The target was the flagellar protein FliS from Caulobacteraceae.

Target sequence: MTNTAYGRASMAYRASGLLIHEPASVALALHQKLYAAVTSASLAGEQNRLDEMSSHVQTASSILTAMRMHMNFELAGPDGRQLERFYHRLQRRIVNAAMLRDGSPEWSEITGQIRGVMLGLSKATSRQH

Starting nanobody, numbered sequentially along the chain: QVQLQESGGGLVQAGGSLRLSCTASGRTFSVNNMGWFRQAPGKEREFVATVNWAVGITDYADSVKGRFTISRDNAKNTVYLQMNSLKPEDTAVYYCAASRIFRTTDLSDFRYWGQGTQVTVSS

Folding the sequences together gives this model.
């Protein structure tokens, strides 16, 4: 039974400006939208549809900016700062991947990281009764 | 798939130190969390330490805090466990493990496992 890592992550999302009155399921929904935007950017880039890729990157960046703006000031301790750093780095990686001639390896890492968070949030939401 | 290879186990006297290494290969960009579990004879496998691959968030079992340090070298796809001030109760097979989950210490969340390396601490 894991009561520290997932519990703290769920509480951090709930304590942010995005999550103060909303459950971990809202955080999961936001990450699902982020995942969809990044996946769409990857597909558009693979098809050399650069204007579509740029539009999806802008959507992903907007979601990440909103998350970072609301999470940073509500979190305490070193775990919260490391989570903010994660989202900041993720935003930079998305922009950089869009500039590569073949971004497929970088897109795969980005989507894997987002899915890793989604898996953790899904587990946290299934514990709520 | 992801393959994990441990090294660095052995016999050491109480109070001594060992450094374990675990190198990941294969589809490693699907791995978000890596760490160590251990199993002593007749006991269940238990969490020791984990580190998040992207940003380095660490978690430790209470029994090893202050004595063990987990670290990563992303360029080598390698995770290290520096074990200091070893005690006979640290004697176990140490398993490297990896998860797709961003942060977890739950044994059931780890899909990839090494073969294990024996650490024996004599009194």
């Amino acid at each position: 039974m894991t009561n520290t890592a997932y519990g703290r992550a769920s509480m951090a999302y709930r304590a942010s400006g995005l999550l103060i009155h909303e459950p971990a399921s809202v955080a999961l929904a936001l990450h699902q939208k982020l995942y969809a935007a990044v996946t769409s950017a990857s597909l558009a880039g693979e098809q050399n549809r650069l204007d579509e890729m740029s539009s999806h990157v802008q959507t992903a960046s907007s979601i990440l900016t909103a998350m970072r703006m609301h999470m940073n000031f509500e979190l305490a301790g070193p775990d919260g700062r490391q989570l903010e750093r994660f989202y900041h780095r993720l935003q930079r990686r998305i922009v950089n991947a869009a500039m590569l001639r073949d971004g497929s390896p970088e897109w795969s890492e980005i989507t894997g990281q987002i899915r890793g968070v989604m898996l953790g949030l899904s587990k946290a939401t299934s514990r709520q009764h | 798939q992801v393959q994990l290879q441990e090294s660095g186990g052995g016999l050491v006297q109480a109070g001594g130190s060992l450094r374990l290494s675990c190198t990941a290969s294969g589809r490693t960009f699907s791995v978000n969390n890596m760490g160590w579990f251990r199993q002593a004879p007749g006991k269940e496998r238990e969490f020791v330490a984990t580190v998040n691959w992207a940003v380095g968030i660490t978690d430790y079992a209470d029994s090893v805090k202050g004595r063990f340090t987990i670290s990563r070298d992303n360029a080598k796809n390698t995770v290290y466990l520096q074990m200091n001030s070893l005690k006979p109760e640290d004697t176990a097979v140490y398993y490297c493990a990896a998860s797709r989950i961003f942060r977890t210490t739950d044994l059931s969340d780890f899909r990839y496992w090494g073969q294990g390396t024996q650490v024996t601490v004599s009194s």

All structures and outcomes here were computed, with each verdict resting on a predicted interface and none on a laboratory measurement.

The first design carried I101F and was predicted to be strongly deleterious. Ile101, in the binder's CDR3, had rested against target Leu119. With phenylalanine there, the nanobody could not be placed reliably, so no new contacts explained the result. The starting design remained the incumbent, the best so far and the base for further mutation.

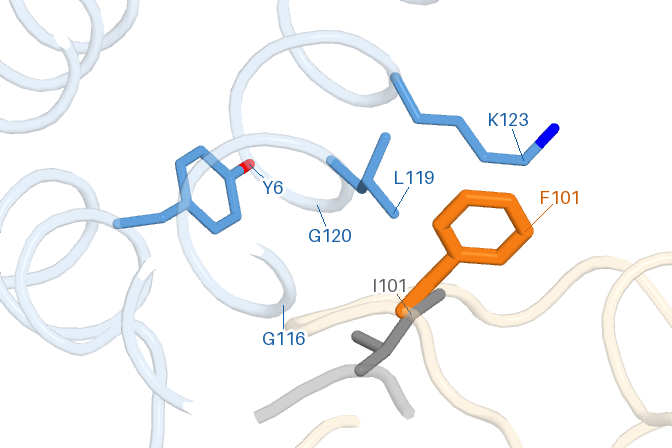
Binder mutation I101F, with the old side chain in gray, the new one in orange, and target residues including Gly116, Leu119 and Gly120 in blue. Throughout, dashed lines are the polar contacts of just the one model drawn; the description keeps to bonds found in a majority of the models.

With A54L/I57V in CDR2, the modelled interface deteriorated sharply. Binder Ala54 had lain against target Phe86 while its backbone hydrogen-bonded to Arg89, and binder Ile57 had covered target Gln82 and Leu83. No dependable complex emerged. Crowding at position 54 or shorter reach at 57 could have been responsible.

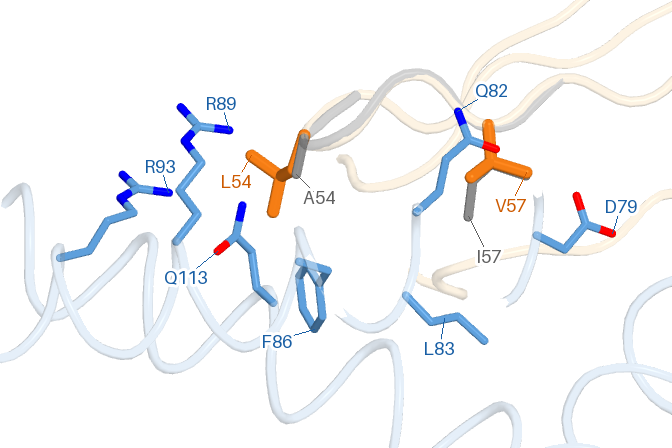
A54L/I57V laid onto the earlier design's pose, near target Gln82, Leu83, Phe86 and Arg89.

G56S/R100W scored far below the incumbent. Gly56 in CDR2 had only grazed target Gln82, while Arg100 in CDR3 had leaned on target Leu119, close to the like charge of Arg115. Tryptophan removed the binder's charge but added a bulky ring, and serine may have restricted the CDR2 backbone. Either could have left the binding mode uncertain.

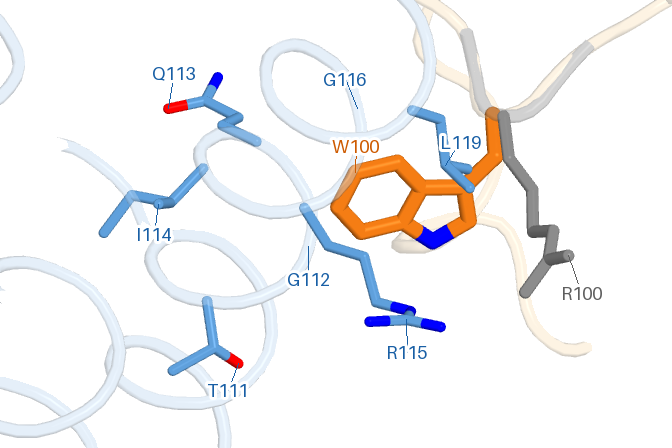
R100W superimposed on the earlier pose, beside target Arg115 and Leu119.

N32Y/I57G was predicted to be highly deleterious. Asn32 in CDR1 had hydrogen-bonded to the backbone of target Gly112, a close approach that a tyrosine ring might not fit. Glycine at binder position 57 also deleted the side chain that had met target Gln82 and Leu83. The complex was too uncertain to interpret.

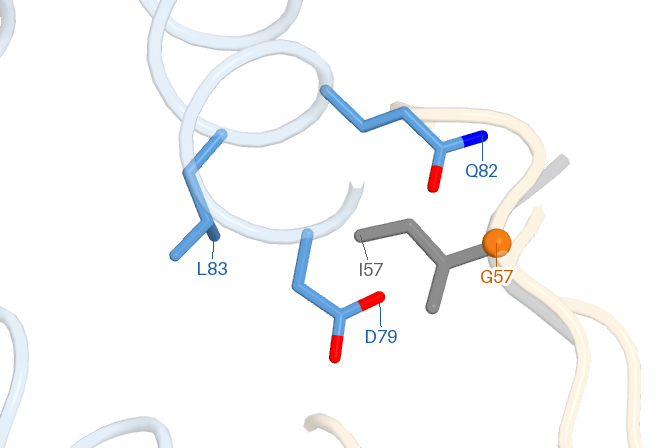
I57G on the earlier pose, with target Asp79, Gln82 and Leu83.

Under the single mutation N32V, the modelled interface deteriorated greatly. Valine is close to asparagine in size, but its side chain cannot hydrogen-bond to target Gly112. The nanobody lost its defined placement, suggesting that this stretch of exposed backbone needed a compact polar partner.

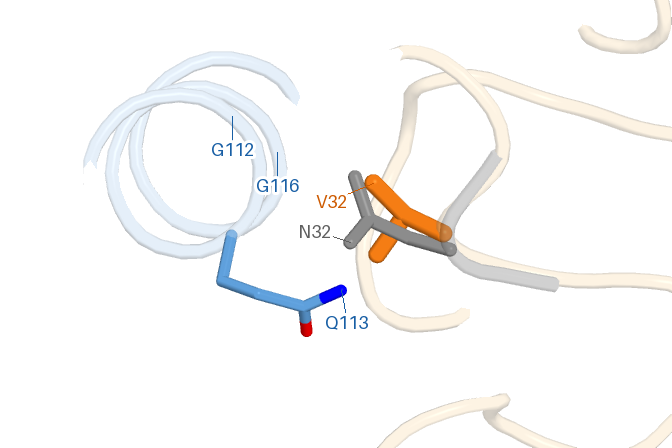
N32V facing target Gly112, Gln113 and Gly116.

The CDR3 pair I101V/R103M scored far below the incumbent. Binder Arg103 had formed a salt bridge with target Asp79 and touched Ala5, although it also lay near the positive Arg8. Methionine kept a long side chain without the charge, while valine shortened the one facing target Leu119. No reliable arrangement resulted, and this design alone could not separate the two effects.

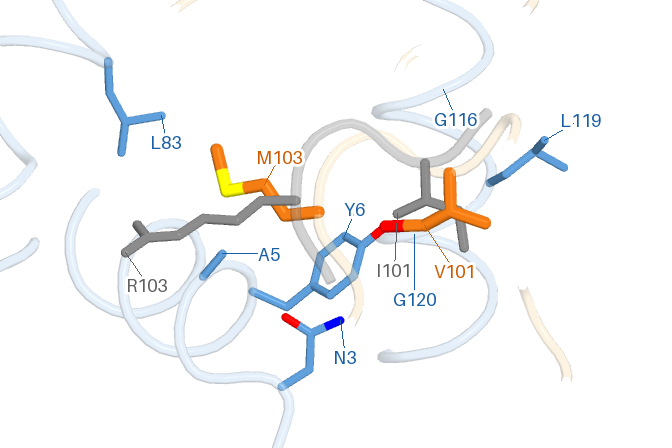
I101V/R103M among target Ala5, Tyr6, Leu83 and Leu119.

V55E was predicted to be severely deleterious. Val55 in CDR2 had sat against the ring of target Phe86, and the glutamate design found no convincing position. A longer, charged side chain was probably a poor substitute for a compact hydrophobic one, since burying a carboxylate is costly.

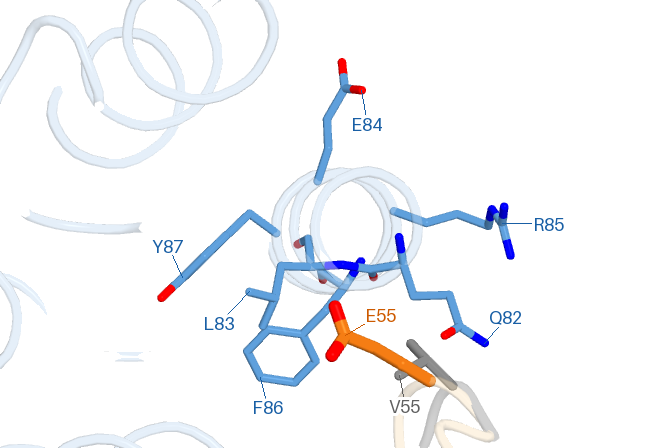
V55E overlaid on the earlier pose, near target Gln82, Arg85 and Phe86.

The modelled interface deteriorated steeply with A54V. Valine added just two methyl groups where the binder's alanine had met target Phe86 and Arg89, yet the complex became ill-defined. Together with the earlier leucine design, this suggested little spare room where the CDR2 backbone approached the helix.

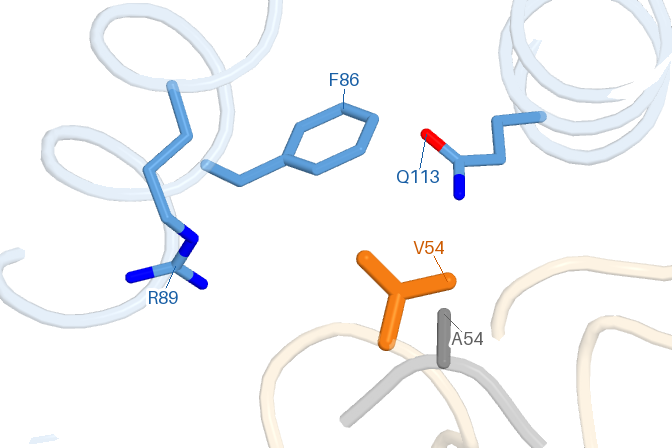
A54V beside target Phe86, Arg89 and Gln113.

A design carrying D106W scored far below the incumbent. Asp106 in CDR3 had made a salt bridge with target Lys123. Tryptophan offered bulk and no negative charge, and either property might have explained why the nanobody no longer settled in a clear orientation.

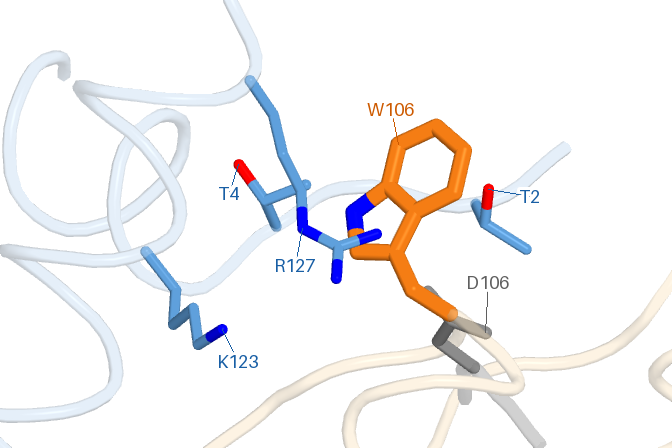
D106W with target Thr2, Thr4, Lys123 and Arg127.

On its own, I101V was predicted to be neutral, and the incumbent stayed. The shorter valine only brushed target Gly116, Leu119 and Gly120, and binder Arg100 lost its contact with that leucine. Because this lighter packing was tolerated, R103M became the likelier cause of the decline in the earlier pair.

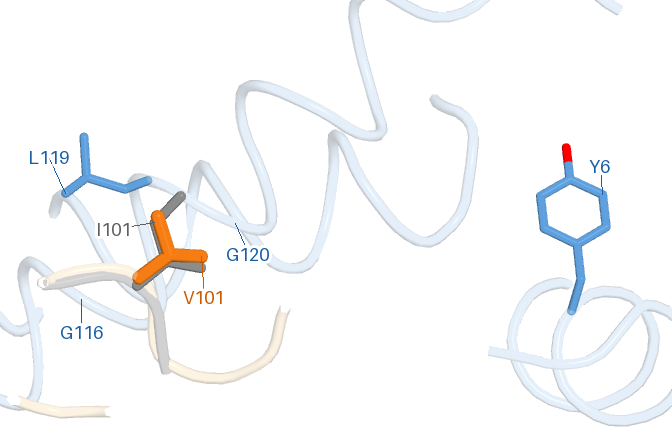
I101V opposite target Gly116, Leu119 and Gly120.

With F29L/R103V, the modelled interface deteriorated badly. Phe29 in CDR1 had lain across target Ser108 and Glu109, and leucine offered a smaller, nonaromatic surface. Valine at binder position 103 could not pair with target Asp79. No trustworthy structure remained; the missing salt bridge was a plausible cause, though it was not isolated.

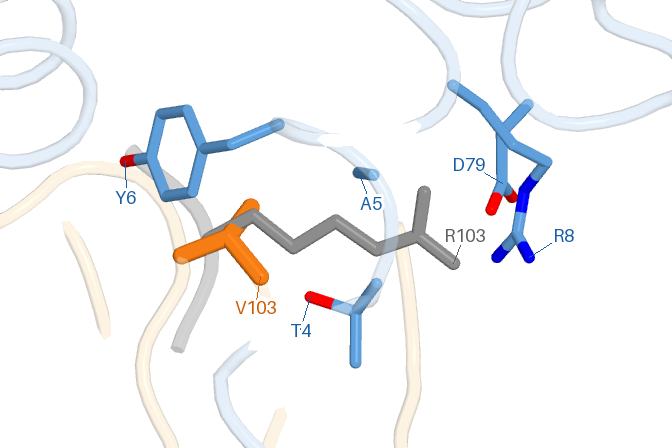
R103V near target Ala5, Arg8 and Asp79.

D106G was predicted to be strongly deleterious. Glycine removed the binder carboxylate that had paired with target Lys123, and the placement became unreliable. Since both the smallest and the largest residue fared poorly here, loss of the charge was the simplest shared explanation.

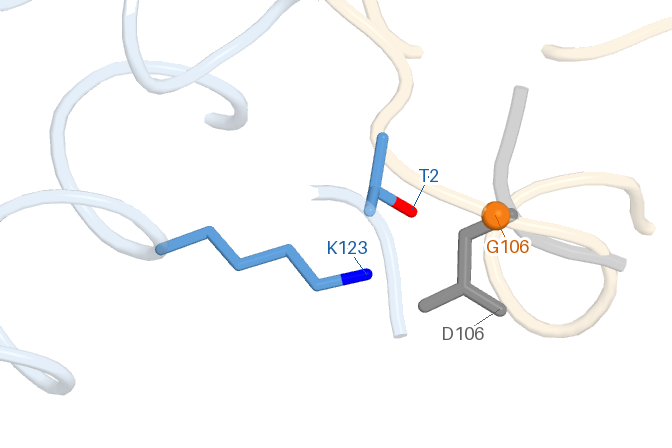
D106G placed on the earlier pose, with target Thr2 and Lys123.

V55L scored far below the incumbent. Leucine preserved the hydrophobic character that binder Val55 had presented to target Phe86, but gave no well-defined complex. Shape therefore seemed to matter, as leucine and glutamate both reach farther than valine and lack its branch next to the backbone.

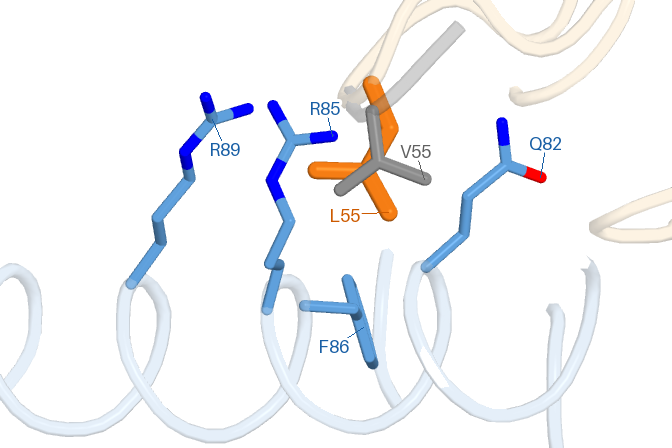
V55L among target Gln82, Arg85, Phe86 and Arg89.

After R103Y, the modelled interface deteriorated sharply. Tyrosine can donate a hydrogen bond but cannot replace the salt bridge to target Asp79, and its own contacts could not be established. Like methionine and valine before it, it pointed to a need for positive charge at this CDR3 position.

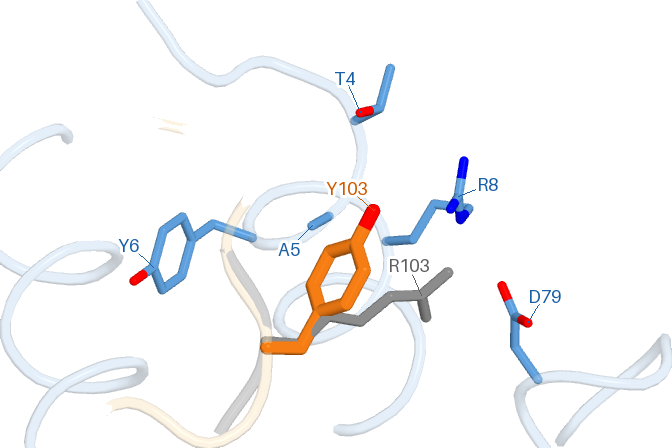
R103Y superimposed on the earlier pose, by target Ala5, Arg8 and Asp79.

V55Q/S108E was predicted to be highly deleterious. The binder's Ser108, in CDR3, had made no consistent contact, whereas its Val55 had touched target Phe86. No credible docking emerged. The longer, polar glutamine was the natural suspect, although an effect of the added glutamate could not be excluded.

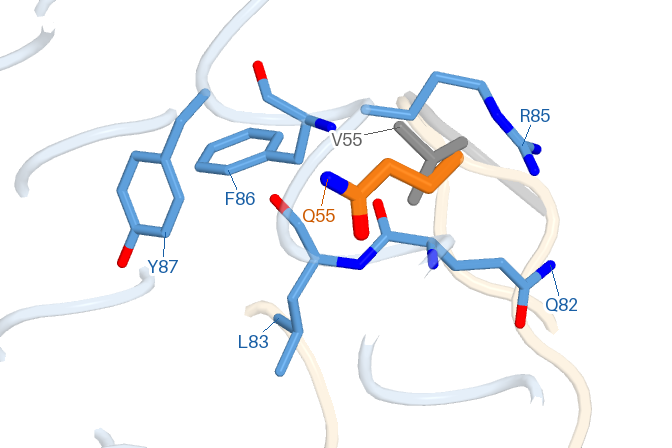
V55Q on the earlier pose, next to target Gln82, Arg85 and Phe86.

R100E scored above the incumbent and replaced it. Binder Arg100 had touched target Leu119 while holding a positive charge near Arg115. Glutamate gave up that packing and formed a salt bridge with the same target arginine. Turning repulsion into attraction probably explained the gain, and it was something the uncharged tryptophan tried earlier could not do.

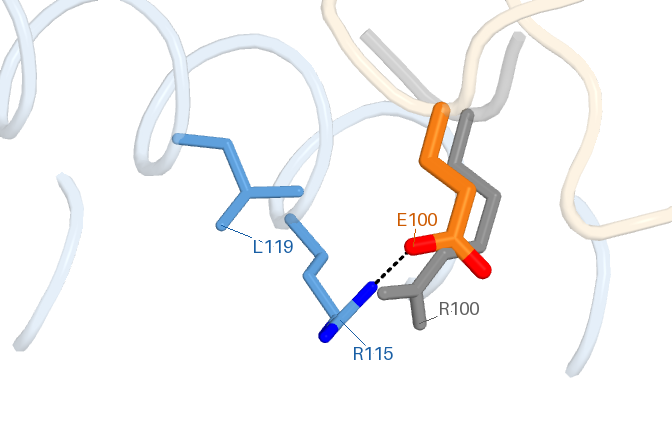
R100E with target Arg115 and Leu119.

When F29W/I101F was added to the Glu100 design, the modelled interface improved, and both mutations were kept. In the incumbent, binder Phe29 had reached only target Ser108; the broader tryptophan covered Glu109 too. Binder Phe101 extended isoleucine's contact with target Leu119 to Gly120, where the absence of a side chain can let a ring approach the helix. Binder Phe102 gained packing against target Gly116, while binder Asp109 lost its packing against target Lys123.

I101F alone had been strongly deleterious in the starting design, so its effect apparently depended on context. Whether Glu100, Trp29 or both made the ring acceptable was unresolved, and neither new mutation could take sole credit.

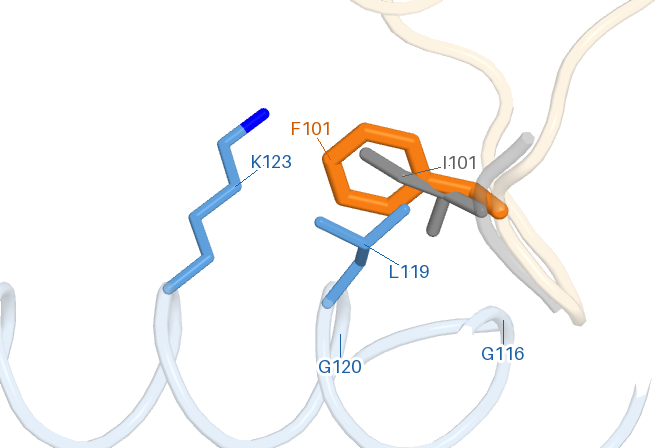
I101F alongside target Gly116, Leu119, Gly120 and Lys123.

G56K/I57L was predicted to be beneficial and gave a new incumbent. Where binder Gly56 had skimmed target Gln82, Lys56 made a backbone hydrogen bond to it, with no salt bridge from its charge. Binder Leu57 kept the contact with target Gln82 and exchanged Leu83 for Asp79. Binder Val55 gained contact with target Arg85 but lost a backbone hydrogen bond to Gln82. CDR2 seemed to have resettled along the helix, an effect attributable only to the pair.

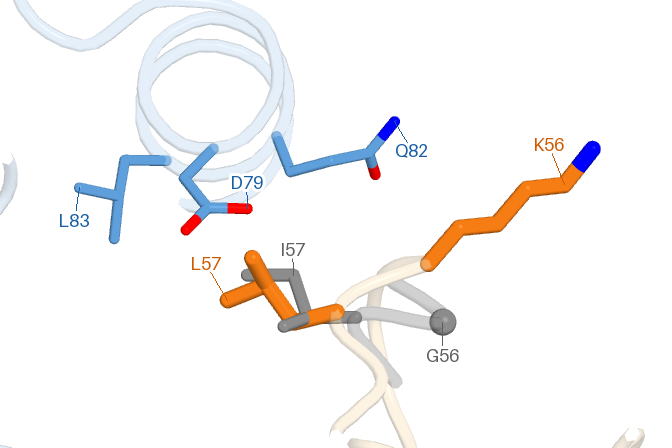
G56K/I57L beside target Asp79, Gln82 and Leu83.

The best design overall combined F29W/G56K/I57L/R100E/I101F. It scored far above the starting nanobody, and its interface was predicted with confidence.

Final sequence: QVQLQESGGGLVQAGGSLRLSCTASGRTWSVNNMGWFRQAPGKEREFVATVNWAVKLTDYADSVKGRFTISRDNAKNTVYLQMNSLKPEDTAVYYCAASEFFRTTDLSDFRYWGQGTQVTVSS

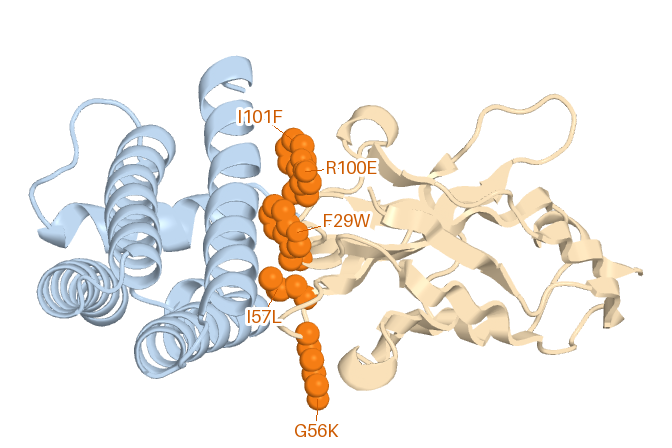
The whole final complex, with the target in pale blue, the binder in pale orange, and side chains that differ from the start as orange spheres.

Taken together, the predictions favored a CDR3 that complemented the target's charges: Glu100 opposite target Arg115, Arg103 opposite target Asp79, and Asp106 and Asp109 around target Lys123. Amid these pairs, binder Phe102 lay against target Leu83, Phe86 and Val117 and shared a backbone hydrogen bond with Gly116. It looked like a hydrophobic anchor, although neither it nor Asp109 was mutated. Binder position 101 suited a hydrophobic residue over target Leu119, with phenylalanine favored only alongside Glu100 and Trp29.

In CDR1, the predictions favored an aromatic residue at 29 and the hydrogen-bonding Asn32. In CDR2, they favored small Ala54 and compact Val55 against target Phe86, followed by Lys56 and Leu57 together at target Gln82. They argued against enlarging binder positions 54 or 55, replacing Asn32, removing the charges at 103 or 106, or leaving a positive residue facing target Arg115.